# Designing a minibinder against an aminoglycoside/hydroxyurea resistance kinase

The target is an aminoglycoside/hydroxyurea antibiotic resistance kinase from the Rhizobium/Agrobacterium group, and the sequence used here may represent one domain of it.

Target sequence: MTENLAQTPIPAKLTRRWSIFSAFLIADTPTSLVYRVTLADASSAIVKALKPKGMGELPGMAFLEWCEGYGAVRLIDRVDHICLLEDAGDMTLREYRVVHGETSSNAIIVDTLKKLHSDRPRPAPESTPLREHFEALFKRALRETNDELSPVLRHAASIAEDLLSNQVNVRPLHGDLHHDNIIFSHDRGWLAIDPQGLLGDAAYDVANVFGNPLGAFDDIINPARIATLVSLFADALGCHEEKILRYALAHVGVSICWSLEDGDTVLSNDNARERLAFFNVAASLL

Starting design, an 86-residue minibinder: SKLKVTKENRKQLEELAKLAEENPEEFADKFVDFMIQFVSDNPEFFRGLGQEAIDAYFGLLDAHMDKDYEEVKEYFEDFLEFLKEQ

The site lies near the target's N-terminus. It comprises a helical stretch (A12, K13, T15, R16), strand residues (F21, S22, A23, T38, L39, A42) and loop residues (S19, I20, A40). The binder faces it with helices 2 and 3.

All structures and binding effects here are model predictions, not experimental findings. Each mutant is made from the current lead, the best binder design so far, and compared with it.

## D62L

What happens when an aspartate in binder helix 3 becomes leucine?

Result: Predicted binding is much weaker, and the starting design remains the lead. D62 rests against the target's R16 and forms a salt bridge with it. Leucine is similar in size but has no charge to pair with arginine. The model cannot place the mutant with confidence, which suggests that this charge pairing helps hold the complex together.

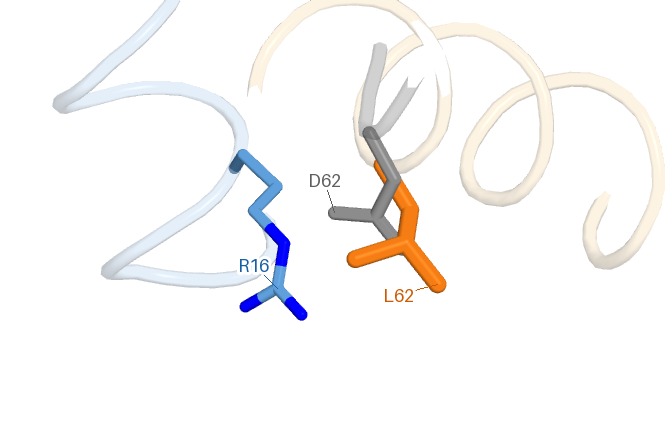
D62L beside the target's R16, with the old side chain in gray, the new one in orange and target residues in blue. Only one of the repeated predictions is pictured each time, with dashes for its possible hydrogen bonds; only those that persist from model to model count as bonds in the text.

## P43L

How does leucine compare with proline at position 43 of helix 2?

Result: The calculation strongly disfavors P43L, so it is dropped. P43 lies against the target's F21 and S22, whereas the mutant has no reliable binding geometry. Leucine reaches farther than proline's compact ring, and a branched, entirely nonpolar side chain may fit poorly beside the serine.

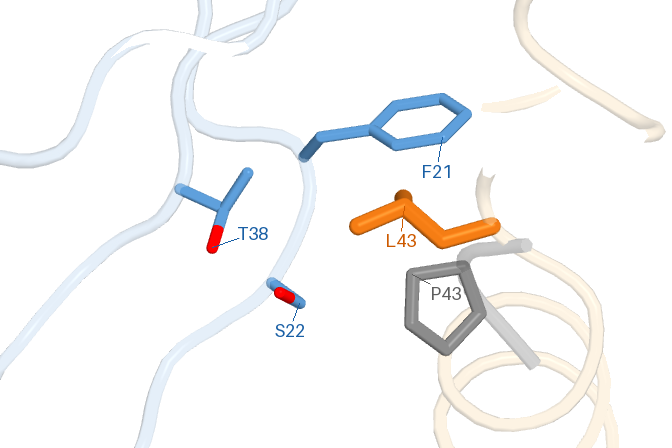
P43L with target residues F21, S22 and T38.

## R47H

Can histidine stand in for arginine at position 47 of helix 2?

Result: The mutant comes out behind in the prediction, and the lead is unchanged. R47 touches the target's F21 and A42 and hydrogen-bonds to the backbone of A40. Histidine is shorter and usually neutral, so it probably cannot reach the same partners. This remains an inference, since the mutant's placement is uncertain.

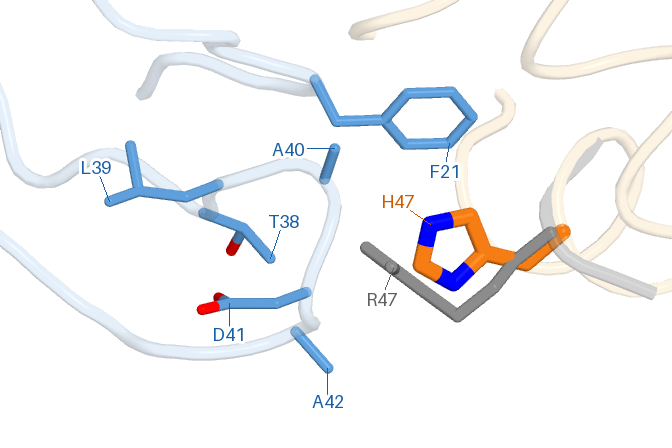
R47H with target residues F21, T38, L39, A40, D41 and A42.

## M65G

What does exchanging methionine for glycine in helix 3 do?

Result: By the model, this mutant is far less likely to bind, and M65 stays. The methionine lies along the target's K13 and R16, whose long side chains offer nonpolar surface below their charged tips. Glycine removes that packing and also tends to destabilize helices. Either effect could explain why no convincing complex emerges.

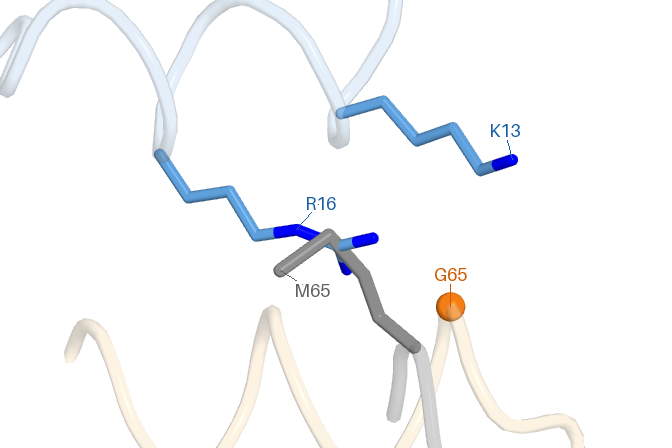
M65G with target residues K13 and R16.

## I54F

How does the design respond to an aromatic ring at position 54 of helix 3?

Result: The predicted effect is strongly negative, and the mutation is discarded. I54 sits against the target's F21, as do the binder's V39, F46, Y57 and F58. Phenylalanine is still hydrophobic, but its larger, rigid ring may crowd this cluster. The mutant docks too uncertainly to confirm a clash.

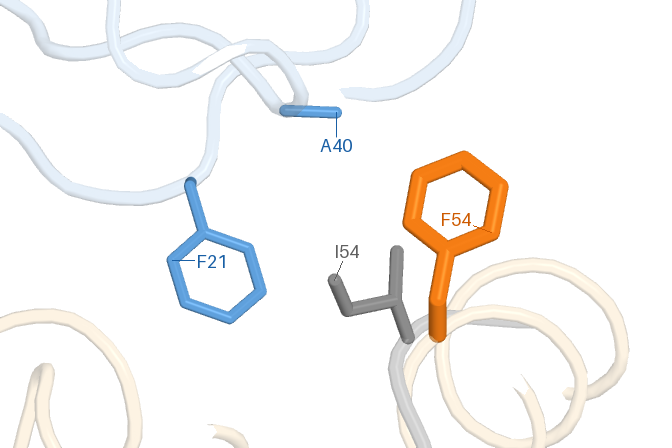
I54F, laid onto the earlier design's pose, with target residues F21 and A40.

## S40K

What follows when a serine in helix 2 is replaced by lysine?

Result: S40K falls far behind in the prediction and is not kept. S40 contacts the target's S22 and hydrogen-bonds to the backbone of A23. A short hydroxyl side chain suits such a close approach to a strand. Lysine probably needs more room and cannot reproduce the bond, although the model offers no dependable arrangement to inspect.

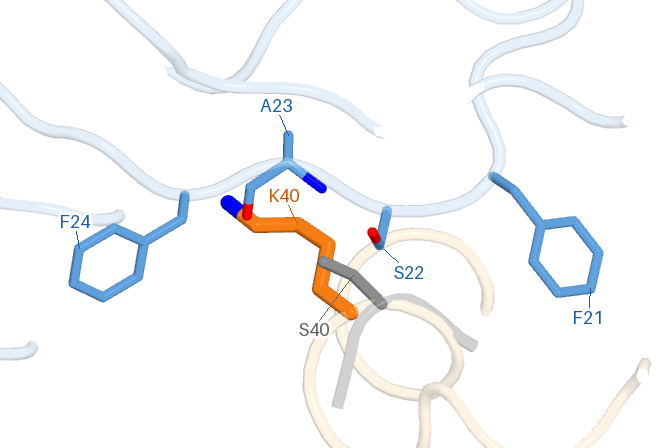
S40K, laid onto the earlier design's pose, with target residues F21, S22, A23 and F24.

## F46R

What is the effect of arginine in place of phenylalanine in helix 2?

Result: Binding is predicted to weaken sharply, so the lead keeps F46. This ring belongs to the nonpolar cluster around the target's F21. Arginine would bring a charge into that cluster, where shedding water is likely to be costly. How the mutant would sit on the target is unresolved.

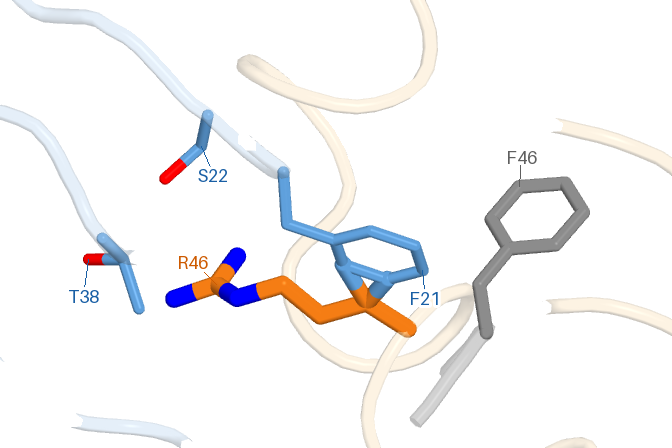
F46R with target residues F21, S22 and T38.

## F58T

How does threonine fare at position 58 of helix 3?

Result: F58T is heavily disfavored by the calculation, leaving the starting design in the lead. F58 spans the target's R16, S19, I20, F21 and A40, bridging helix, loops and strand. The mutant finds no well-defined position, plausibly because a small, partly polar side chain cannot cover that surface.

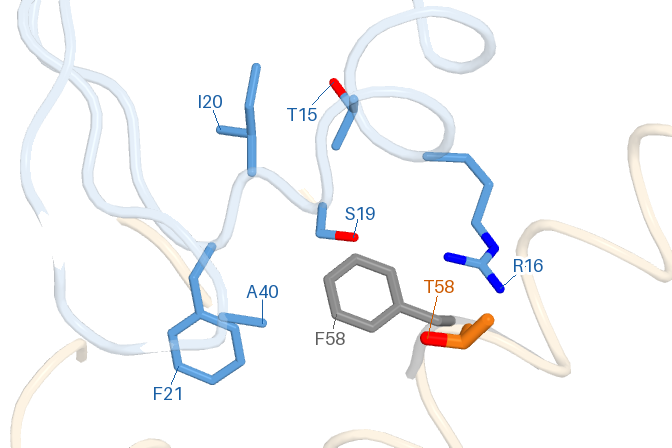
F58T, laid onto the earlier design's pose, with target residues T15, R16, S19, I20, F21 and A40.

## H64Y

What changes when a histidine in helix 3 becomes tyrosine?

Result: Predicted binding is much stronger, and H64Y becomes the current lead. H64 has no consistent contact with the target, while Y64 settles against the target's A12. Alanine's small methyl group leaves room for a ring to approach the helix. The longer tyrosine probably extends the interface by covering this nonpolar patch.

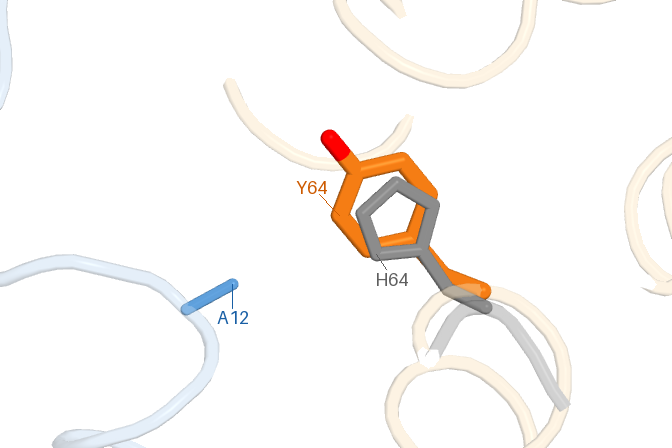
H64Y with the target's A12.

## P43D

With Y64 in place, what does aspartate do at position 43?

Result: The mutant comes out ahead in the prediction, making H64Y + P43D the current lead. In the H64Y design, P43 touches only the target's S22. D43 contacts both F21 and S22 and hydrogen-bonds to S22 and T38. Elsewhere, the binder's I36 gains contact with the target's T15, and the binder's M65 trades the target's R16 for A12.

A carboxylate can accept hydrogen bonds from serine and threonine hydroxyls, which neither proline nor leucine can do. That may explain why aspartate and leucine fare so differently, though they are tested in different backgrounds.

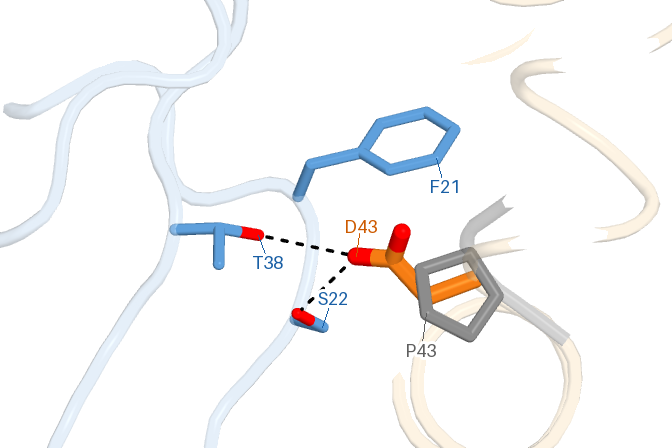
P43D with target residues F21, S22 and T38.

## E15V

Does it matter whether position 15 of binder helix 1 is glutamate or valine?

Result: Predicted binding is essentially unchanged, and the current lead stands. Neither side chain makes a lasting contact with the target. The change from charged to nonpolar appears to fall outside the interface.

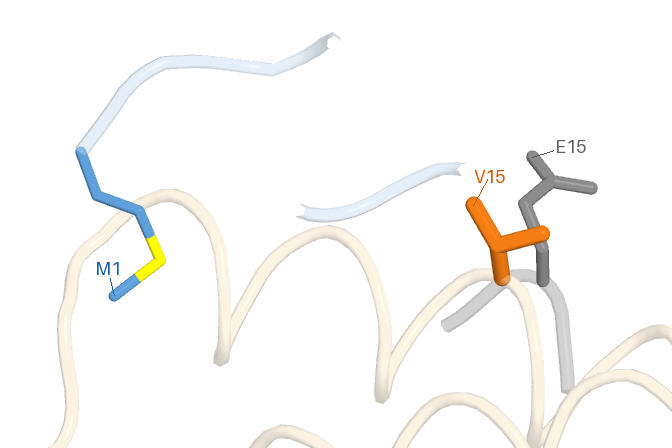
E15V with the target's M1.

## R47I

How does isoleucine compare with arginine at position 47?

Result: The predicted effect is negative, so R47 is retained. In the current lead, it touches the target's F21 and A42 and hydrogen-bonds to T38 and to the backbones of L39 and A40. I47 keeps only the F21 contact, and the binder's D43 also loses its bond to the target's T38.

Together with R47H, this suggests that the position needs both length and hydrogen-bond donors. Histidine lacks arginine's reach, and isoleucine lacks both.

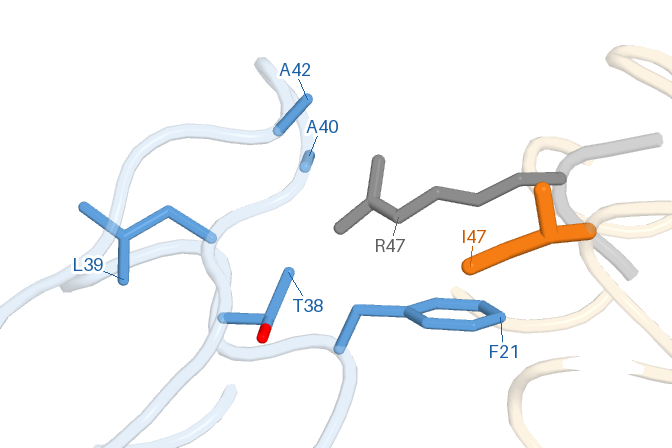
R47I with target residues F21, T38, L39, A40 and A42.

## K11S

What happens when a lysine in helix 1 is shortened to serine?

Result: The calculation shows no clear preference, and the mutation is not adopted. Neither K11 nor S11 steadily engages the target. As with E15V, the position seems too peripheral for its charge to matter much.

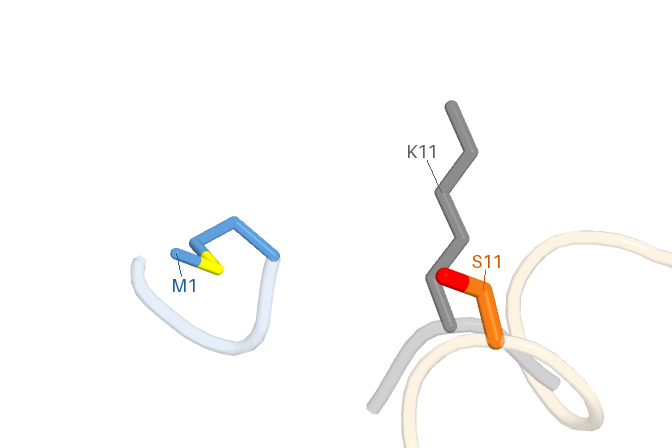
K11S with the target's M1.

## L61V

What is the effect of trading leucine for valine in helix 3?

Result: By the model, the mutant is about as likely to bind as the current lead, which keeps L61. Leucine contacts the target's R16, while valine contacts both T15 and R16. The binder's Y57 also picks up the target's T15, but the binder's I36 loses it, and the binder's F58 loses the target's R16. These gains and losses may roughly cancel.

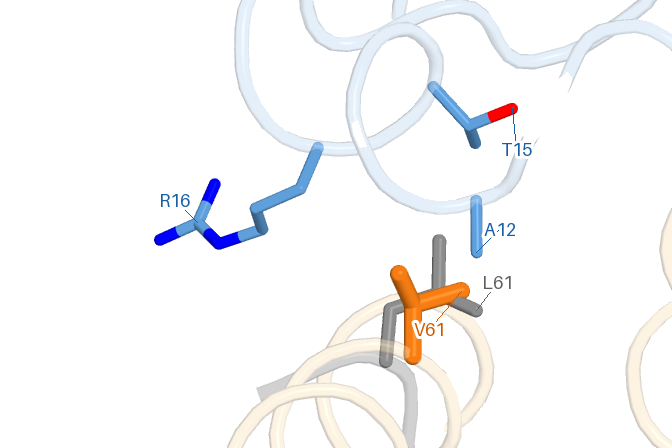
L61V with target residues A12, T15 and R16.

## The final design

The best design overall is H64Y + P43D. Its predicted binding is much stronger than that of the starting design, and its interface is modelled with confidence.

Final sequence: SKLKVTKENRKQLEELAKLAEENPEEFADKFVDFMIQFVSDNDEFFRGLGQEAIDAYFGLLDAYMDKDYEEVKEYFEDFLEFLKEQ

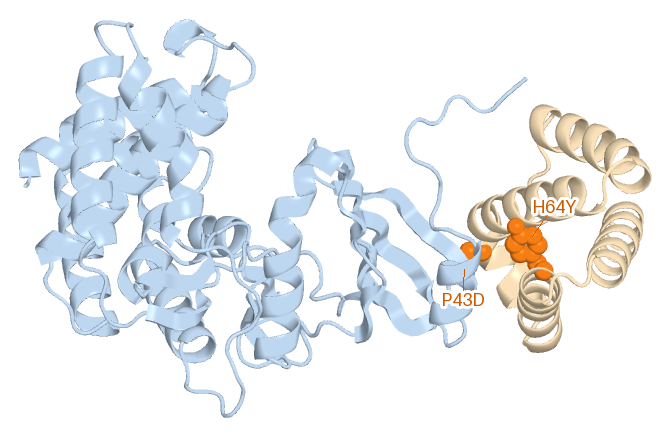
The final complex, with the target in pale blue, the binder in pale orange and the side chains that differ from the start as orange spheres.

## What this target wants from a binder

The predictions favor a fitted nonpolar cluster around the target's F21, built from the binder's V39, F46, I54, Y57 and F58. Within it, they prefer aromatic rings at 46 and 58 and isoleucine at 54.

Along the target's strands and adjoining loop, they favor specific polar side chains: a small hydroxyl at binder position 40, a short carboxylate at 43 and a long arginine at 47. Against the target's helix, they favor D62 to pair with R16, with Y64, M65 and I36 covering the surface around A12. Binder position 61 accepts leucine or valine, and the changes tried at 11 and 15 make little difference.

The calculations argue against adding charge at 46 or bulk at 40 and 54, shrinking 58 or 65, placing leucine at 43, and giving up the polar contacts at 47 and 62.